# Antibody variants against a cyanobacterial GIY-YIG domain protein

A lone tryptophan sits on the helical side of the site studied here, on a GIY-YIG domain-containing protein from Cyanophyceae. The binder is an antibody Fv made of VH and VL chains. All structures and binding outcomes below come from prediction, and none has been measured.

Target sequence: MTSGIYIMTNKSNGNRYVGYSENIEVSYAENIRQLKEGTFGKKFESLVRDFETFGENAFICGVLEVTANDSSLMEKRSKYWKDLIQSEYNQHSS

Starting design: VH: QVQLVQSGAEVKKPGASVKVSCKASGYTSTDDYIHWVRQAPGQGLEWMGRIELDYGLTKYAPRLQDRVTMTRDTSTSTVYMELSSLRSEDTAVYYCARQYFDDPLTIGVWGQGTTVTVSS VL: DVVMTQSPLSLPVTLGQPASISCKSSQSFLEFLGIDPLNWFQQRPGQSPRRLIYKVSDRASGVPDRFSGSGSGTDFTLKISRVEAEDVGVYYCMQFGPDLITFGQGTRLEIK

Predicted starting complex, target first:
């Protein structure tokens, strides 16, 4: 069980989603389930569209930073990583 | 302009400790990391670790983690690197360098360097 | 452990001629991070290192356009289109990993 900041990367185009969780492996599995079922958050349109286009096997999950299980800290560190890499799937245009 | 100003040169004996400071002048963001990199005479650059200014979160190079400690004082925008149990092989120039919050996966500004000489 | 290997280690160049430095990484972060976290630094004699290139090909502020970077994955190149006298120094590649930073061993550029 790993708490911290994680990344989902689309290997086909390099587009990225940054999230945080008290249990990264569980959250990644839940994200994949929601993407398959079409229940993933509405504001992540580009991620949903790319998941449909490239499929689950295009995506890889990784740990960016292990942190204490503290939601304020994780939110701050998540923002750090989103800004540092300019993660495309976290950009809620429109 | 942002500058990193390091403390002055040190001469130490084997077994002692050294503590080098690095002060950000001009503009300072507490969300940045300060990295420490050393360079032995005639050698390349060796990353020692980093510290995040706001929470004091640290990561150390595995080869040094038992001997290096990094701390910060947010009120003065200063970080410190302490290396203990010094050996002659620790003779080097020690640099601090700033990783800006919004630059993609890089480090930018370097301090002037601090020469640490370990001799018996 | 990530190993960064530069070649050549010594690069004598005639003034005004091009120079090329290779950097190879034992581990790619491209698939993990979606970008290559590859940087180039210049260290002039007696000076601190300075950043030249980040994200493979982005020039840092104040770096002349005769410096360019290229590559992907594990293979990267720094090019200087016309070497000037002030380009003398040691050039380091660096891969910025999430947990660690790794420098190449350096390439010493000299005017012959």
């Amino acid at each position: 069980m790993t708490s911290g900041i994680y990344i989902m990367t689309n290997k086909s185009n390099g587009n990225r989603y940054v999230g945080y969780s008290e249990n990264i492996e569980v959250s990644y599995a839940e994200n994949i389930r929601q993407l398959k079922e079409g229940t993933f958050g509405k504001k992540f349109e580009s991620l949903v569209r790319d998941f449909e286009t490239f499929g689950e096997n295009a995506f890889i999950c990784g740990v960016l930073e292990v942190t204490a299980n503290d939601s304020s800290l994780m939110e701050k560190r998540s923002k750090y990583w989103k800004d540092l890499i300019q993660s495309e799937y976290n950009q809620h245009s429109s | 302009q942002v500058q990193l100003v390091q403390s002055g040169a040190e001469v130490k004996k084997p077994g002692a400790s050294v503590k080098v400071s690095c002060k950000a002048s001009g503009y300072t963001s507490t969300d940045d990391y300060i990295h420490w990199v050393r360079q032995a005479p005639g050698q390349g650059l060796e990353w020692m670790g980093r510290i995040e200014l706001d929470y004091g979160l640290t990561k150390y190079a595995p080869r040094l983690q038992d001997r290096v400690t990094m701390t910060r004082d947010t009120s003065t925008s200063t970080v410190y690197m302490e290396l203990s149990s010094l050996r002659s092989e620790d003779t080097a120039v020690y640099y601090c360098a700033r990783q800006y919050f919004d630059d993609p996966l890089t480090i930018g500004v370097w301090g002037q360097g601090t020469t640490v000489t370990v001799s018996s | 452990d990530v190993v960064m290997t530069q070649s050549p280690l010594s690069l004598p160049v005639t003034l005004g001629q091009p120079a090329s430095i290779s950097c190879k990484s034992s581990q790619s972060f491209l698939e993990f991070l979606g970008i290559d976290p590859l940087n180039w630094f210049q260290q002039r004699p007696g000076q601190s290192p300075r950043r030249l290139i980040y994200k493979v090909s982005d020039r840092a502020s104040g770096v002349p356009d005769r410096f360019s970077g290229s590559g992907s994955g594990t293979d990267f190149t720094l090019k200087i289109s016309r070497v000037e006298a002030e380009d003398v120094g040691v050039y380091y590649c660096m891969q910025f990993g999430p947990d660690l930073i790794t420098f190449g061993q350096g390439t010493r550029l000299e005017i012959k």

Numbering runs sequentially along each chain, without an antibody scheme. Binder residues carry VH or VL, and residues without a prefix belong to the target.

The tryptophan, W81, shares its helical surface with L73, K76, R77, Y80, L84 and I85. Strands contribute I7, T9, R16 and I60 through V66, while loops add K11, T67, A68 and D70. At the start, VH mainly meets the helical surface and VL the strands.

## 1. VL F32L

VL F32, in CDR-L1, lies against I7, G62 and L64 and has a backbone hydrogen bond to T9. Changing it to leucine is predicted to strengthen binding, and the change is carried forward.

The leucine trades L64 for I60, keeps the other contacts and adds a backbone bond to R16. A smaller, branched side chain probably lets the loop settle closer to the strands while still covering their hydrophobic patch.

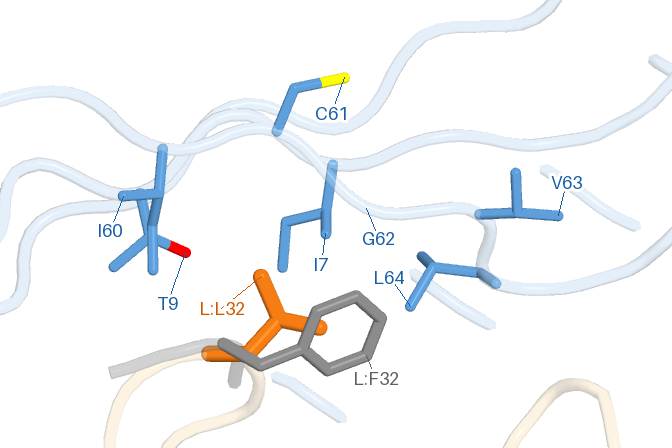
VL F32L beside I7, T9, I60 and G62, with the old side chain gray, the new one orange and target residues blue. The close-ups each come from a single predicted structure, whose polar contacts are dashed; the text follows the consensus of the predictions, so the two can differ.

## 2. VH Y55S and VL L32F

Serine replaces VH Y55, which rests on D70 and L73, while VL L32 on the strand patch returns to phenylalanine. The pair is predicted to weaken binding greatly.

No reliable pose emerges. Undoing design 1 probably contributes, and serine offers little surface to cover L73, though its share is unknown.

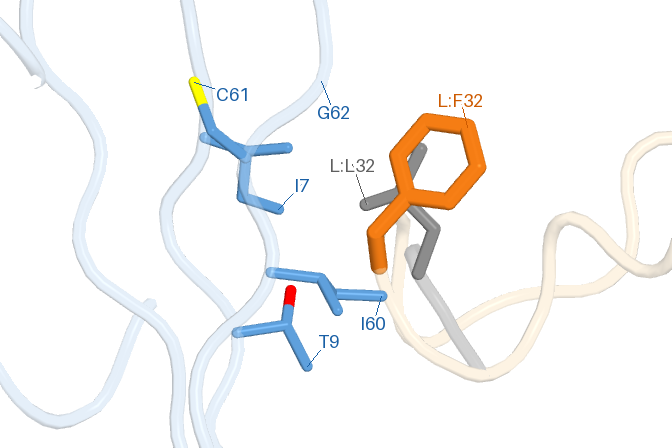
VL L32F near I7, I60 and G62.

## 3. VL I35F

VL I35 in CDR-L1 touches L84. A phenylalanine here is predicted to weaken binding.

The ring still reaches L84, and VH Y33 gains contact with R77, but VL L32 loses I60. The added bulk may nudge CDR-L1 out of its fit on the strands.

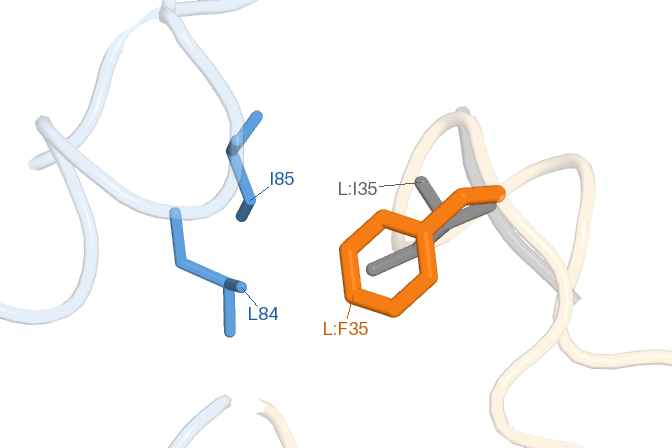
VL I35F beside L84 and I85.

## 4. VH Y33D

VH Y33 in CDR-H1, which hydrogen-bonds to E65, becomes aspartate. Predicted binding weakens.

The aspartate only grazes Y80, and the pose shifts. Some contacts form, but VH loses others with D70 and T67, and VH R50 comes close to the similarly charged R77. Aspartate likely has neither the reach nor a suitable charge to partner E65.

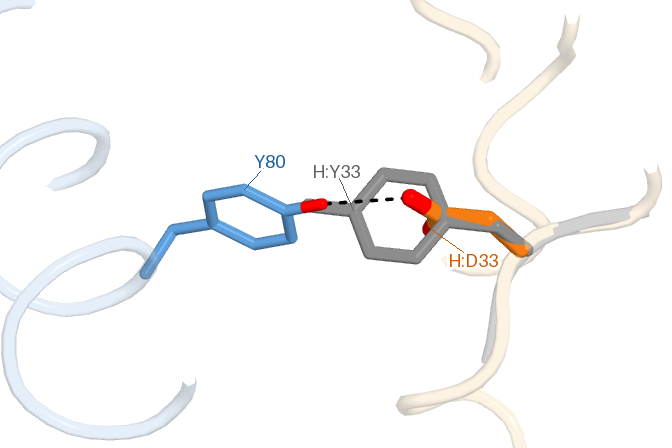
VH Y33D near Y80, with the old binder laid onto the new pose.

## 5. VH Y55L and VH F101R

Leucine replaces VH Y55 against D70 and L73, and arginine replaces VH F101, the CDR-H3 ring lying on K76 and R77. Together they are predicted to weaken binding sharply.

The antibody cannot be placed with confidence. A ring can cover the hydrocarbon stems of K76 and R77, whereas arginine may be repelled by their charges. Either change could be responsible.

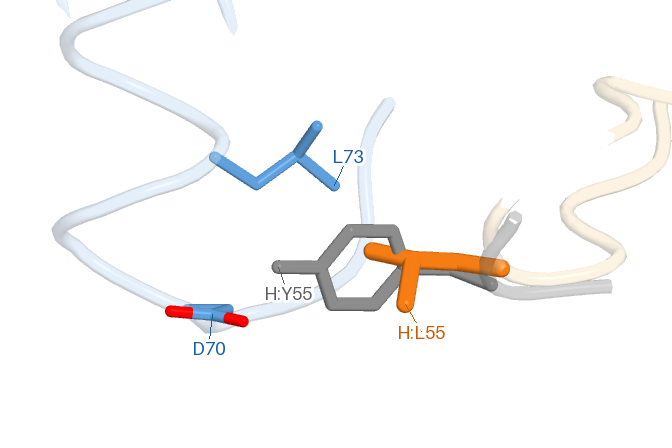
VH Y55L beside D70 and L73.

## 6. VL D99Y

VL D99 in CDR-L3 just brushes V63 and V66. With tyrosine there, predicted binding is about the same, so design 1 remains the best design so far.

The ring settles against V63, but this extra contact brings no evident gain.

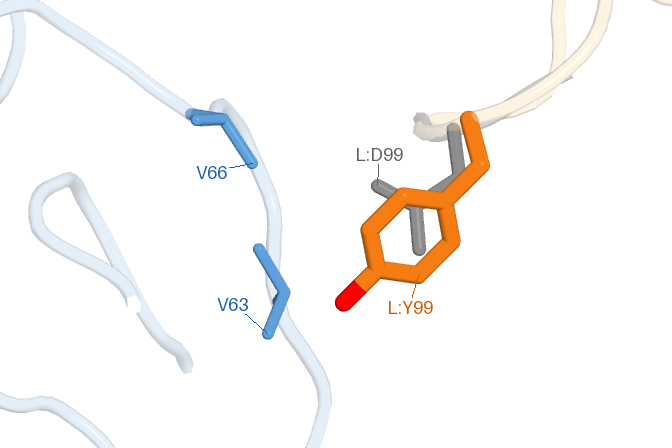
VL D99Y next to V63 and V66.

## 7. VH L57Y and VH D102L

VH L57, touching T67, becomes tyrosine, and VH D102, at the fringe of Y80, becomes leucine. The combination is predicted to weaken binding.

The tyrosine covers V66, T67 and A68 and hydrogen-bonds to the V66 backbone, while the leucine finds no lasting partner. VH D31 gains packing against K76, but VH F101 leaves K76 and R77, and VL L30 loses a backbone bond to R16. These losses may outweigh the local gains.

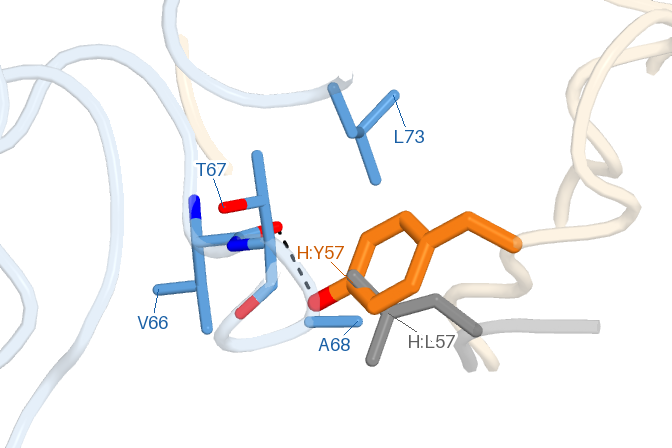
VH L57Y alongside V66, T67 and A68.

## 8. VH F101Y and VH D103Y

Tyrosines replace VH F101, on K76 and R77, and VH D103, which has a backbone hydrogen bond to Y80. Binding is predicted to weaken.

Both new rings make only glancing contact, and the bond to Y80 disappears. CDR-H3 may be unable to take the extra bulk while lying close to the helix.

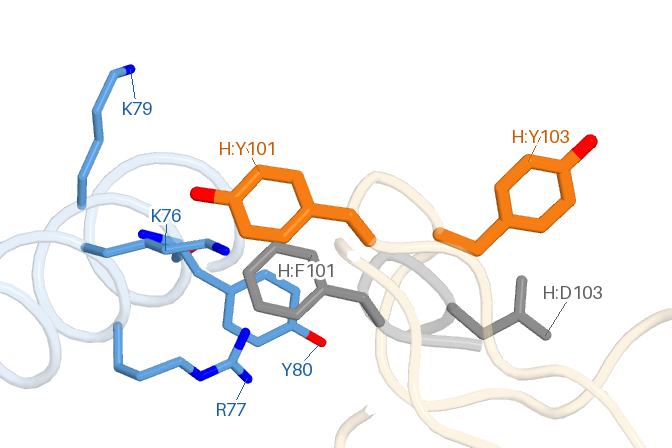
VH F101Y and VH D103Y near K76, R77 and Y80.

## 9. VL L33Q and VL D99L

VL L33 lightly touches R16, L64 and I85, as VL D99 does V63 and V66. Changing them to glutamine and leucine, respectively, is predicted to weaken binding severely.

There is no dependable pose, and the faint original contacts do not explain the drop. Since VL position 99 tolerates tyrosine, suspicion falls more on the polar glutamine.

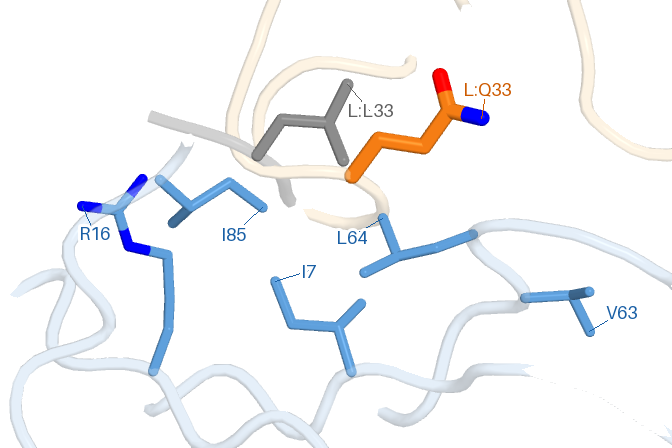
VL L33Q among R16, L64 and I85.

## 10. VH P104I and VL G97M

Isoleucine replaces VH P104, which skims Y80 and L84, and methionine replaces VL G97, which has no consistent target contact. This is predicted to strengthen binding, and both changes enter the best design so far.

The isoleucine fits against Y80, W81 and L84, and the methionine reaches L64. VL D99 now touches V66 and hydrogen-bonds to its backbone. Covering more hydrophobic surface plausibly helps, though neither change is tested alone.

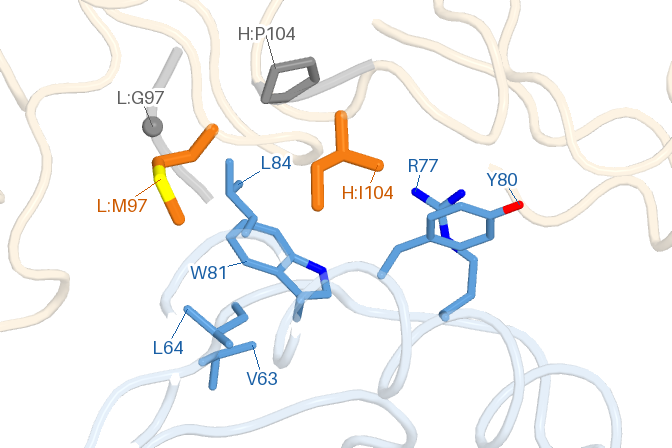
VH P104I and VL G97M with L64, Y80, W81 and L84, the old binder overlaid on the new pose.

## 11. VH R50T and VH I104P

VH R50, hydrogen-bonded to the V66 backbone, becomes threonine, and VH I104, against Y80, W81 and L84, returns to proline. The pair is predicted to strengthen binding. The best design so far now carries VH R50T, VL F32L and VL G97M.

The threonine has no regular target partner, the proline touches only lightly, and VH D31 loses its salt bridge to K76. However, VH K59 takes over the V66 bond, and VH Y33 both lies against R77 and hydrogen-bonds to it. Removing a bulky positive residue may ease the approach to R77, although the two changes are not separated.

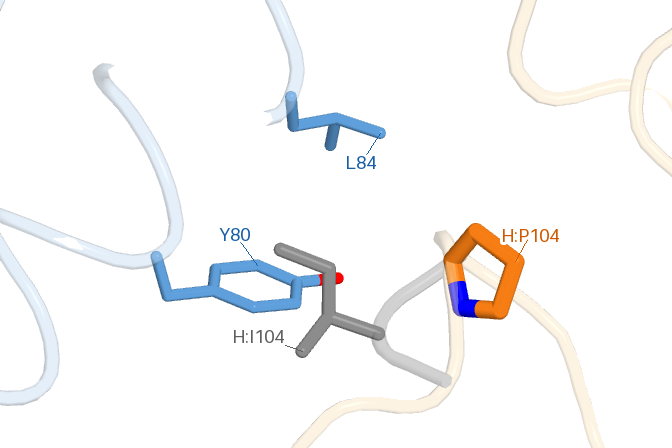
VH I104P near Y80 and L84, with the old binder laid onto the new pose.

## 12. VL G34K

VL G34 in CDR-L1 makes slight contact with R16. Lysine in its place is predicted to weaken binding.

The lysine lies along R16 and forms a salt bridge with E88, but VL L32 loses I60 and its backbone bond to T9. The new charge pair apparently fails to repay that disturbance.

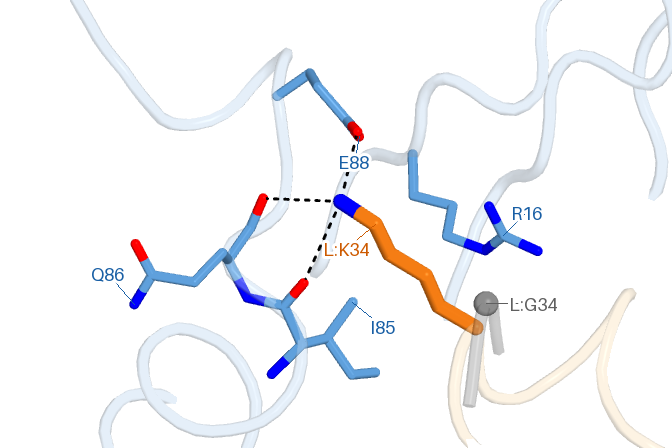
VL G34K with R16 and E88.

## 13. VL L32F and VL I35F

Phenylalanines replace VL L32, seated on I7, I60 and G62, and VL I35, against L84 and I85. Predicted binding weakens greatly.

The rings retain only I60 and L84, respectively. The backbone bonds from VL position 32 vanish, and VL E31 lets go of K11 and R16. As designs 1 and 3 suggest, these positions seem to fit branched aliphatic side chains better than rings.

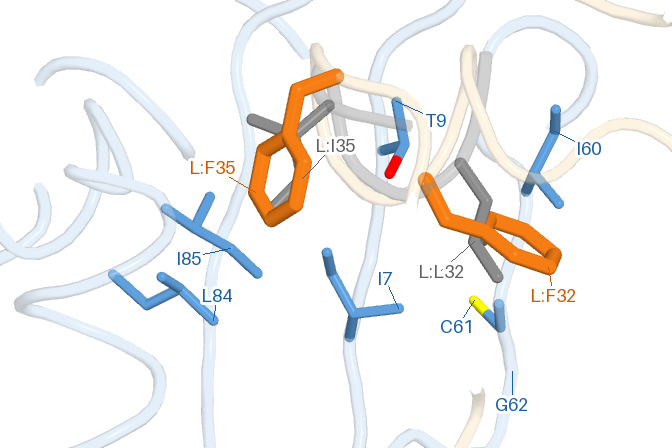
VL L32F and VL I35F near I7, I60, L84 and I85.

## 14. VL L32F and VL G34V

VL L32 on the strand patch again becomes phenylalanine, while VL G34, at the edge of R16, becomes valine. These changes are predicted to weaken binding by a wide margin.

No trustworthy pose results. Beyond the likely cost of the ring, valine, like lysine before it, may disrupt a loop shape that glycine allows.

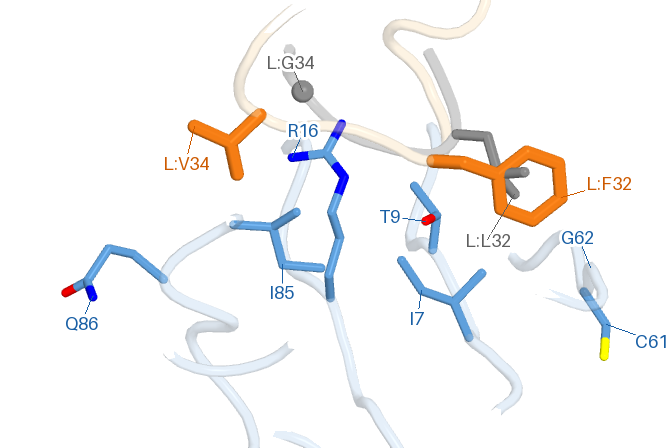
VL L32F and VL G34V near I7, T9 and R16, with the variant laid onto the earlier design's pose.

## 15. VL E31L and VL G34E

VL E31 touches K11 and I60 and has a backbone bond to R16, which VL G34 also brushes. Making them leucine and glutamate, respectively, is predicted to weaken binding heavily.

The pose is too uncertain to read. Losing a negative charge near K11 may matter, as may giving up the glycine once more.

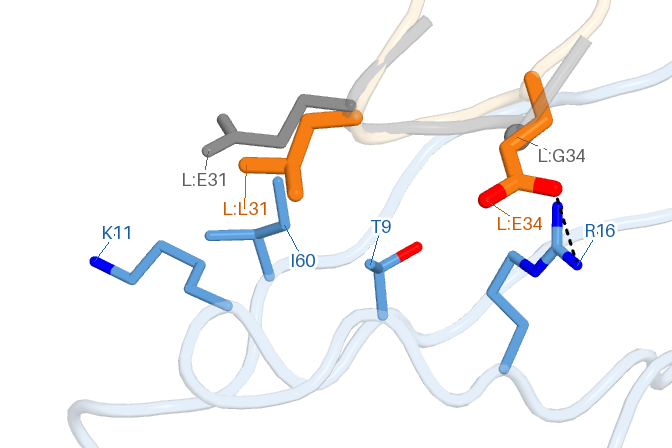
VL E31L and VL G34E with K11, R16 and I60.

## 16. VL L32G

Glycine replaces VL L32, which covers I7, I60 and G62 and has backbone bonds to T9 and R16. This single change is predicted to weaken binding drastically.

The complex has no convincing pose. Glycine presumably leaves the patch bare and loosens the loop, while phenylalanine seems to crowd it. Leucine fits between those extremes.

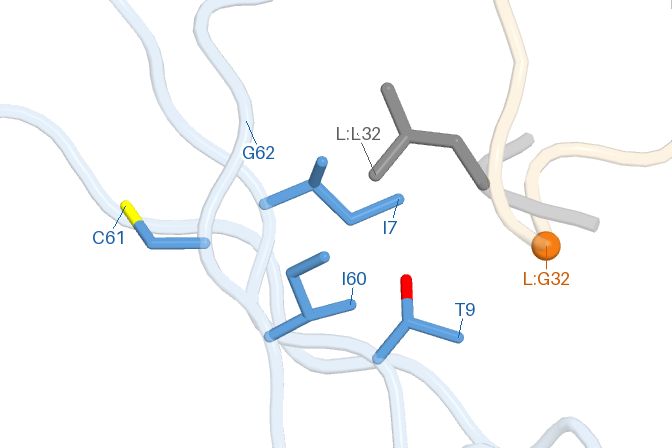
VL L32G beside I7, T9, I60 and G62.

## 17. VH Y55S and VH F101Y

VH Y55, which spans A68, D70 and L73 and hydrogen-bonds to D70, becomes serine. VH F101, which covers L73, K76 and R77 with a backbone bond to R77, becomes tyrosine. Binding is predicted to weaken greatly.

The serine falls out of contact and the tyrosine merely grazes Y80. VH E52 and VH D54 gain salt bridges to K76, but VH loses packing at V66 and a backbone bond to Y80. Salt bridges again seem a poor substitute for close packing.

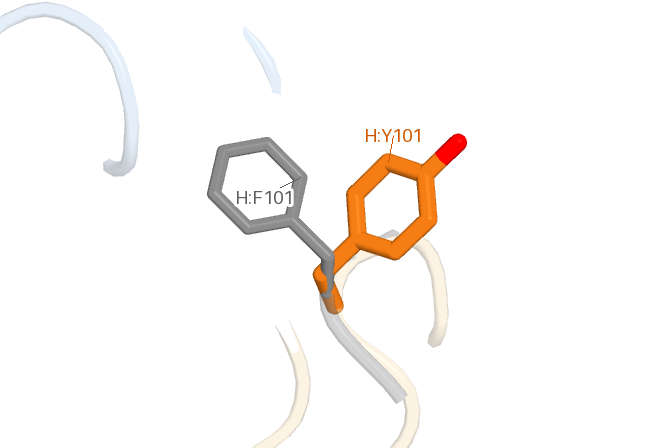
VH F101Y with the old binder laid onto the new pose and no target residue near enough to draw.

## 18. VH P104E and VL L33K

Glutamate replaces VH P104, lightly touching Y80 and L84, and lysine replaces VL L33, loosely bordered by I7, R16, L64, W81 and I85. The pair is predicted to weaken binding steeply.

No clear pose is found. Both charges would enter largely hydrophobic surroundings, where shedding water is probably costly, and the lysine may also repel R16.

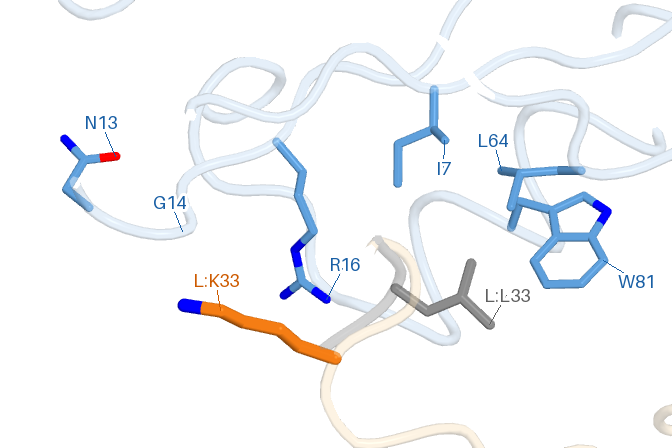
VL L33K among I7, R16, L64 and W81.

## What this target wants from a binder

Design 11 is the best overall. With VH R50T, VL F32L and VL G97M, it is predicted to bind far more strongly than the start, through a confidently modelled interface.

Final design: VH: QVQLVQSGAEVKKPGASVKVSCKASGYTSTDDYIHWVRQAPGQGLEWMGTIELDYGLTKYAPRLQDRVTMTRDTSTSTVYMELSSLRSEDTAVYYCARQYFDDPLTIGVWGQGTTVTVSS VL: DVVMTQSPLSLPVTLGQPASISCKSSQSFLELLGIDPLNWFQQRPGQSPRRLIYKVSDRASGVPDRFSGSGSGTDFTLKISRVEAEDVGVYYCMQFMPDLITFGQGTRLEIK

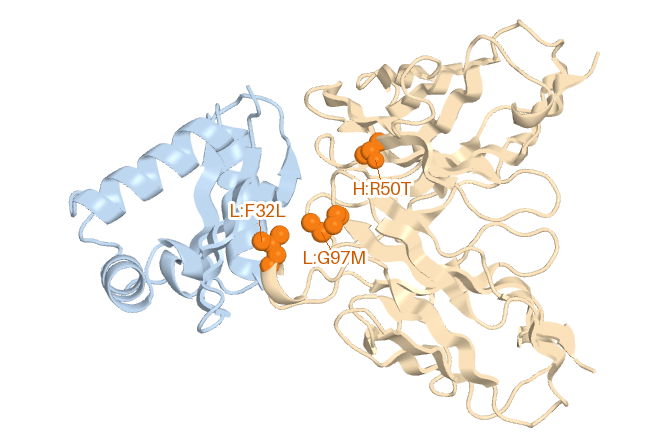
The whole final complex, with the target pale blue, the binder pale orange and side chains that differ from the start as orange spheres.

On the strands, the predictions favor a medium-sized aliphatic side chain, VL L32, over I7, I60 and G62, with backbone bonds to T9 and R16. They also favor keeping its neighbors: acidic VL E31 near K11, nonpolar VL L33, small VL G34, and branched VL I35 against L84 and I85. The evidence for VL E31 and VL L33 comes only from paired changes.

Around the helical surface, they favor aromatic residues: VH Y33 bonding to E65 and R77, VH Y55 at D70 and L73, and VH F101 across L73, K76 and R77. Of these, only VH Y33 is tested alone. VH D103 and VH L105 supply backbone bonds to Y80, and VH L105 and VL P98 cover W81. VH L57, VH K59 and VL D99 gather around V66. A small neutral residue at VH position 50 and a hydrophobic one at VL position 97 each belong to a favored pair.

The predictions argue against phenylalanine at VL positions 32 and 35, glycine at VL position 32, new charges beside the hydrophobic surface around W81, and extra contacts that come at the expense of how CDR-L1 and CDR-H3 sit on the target.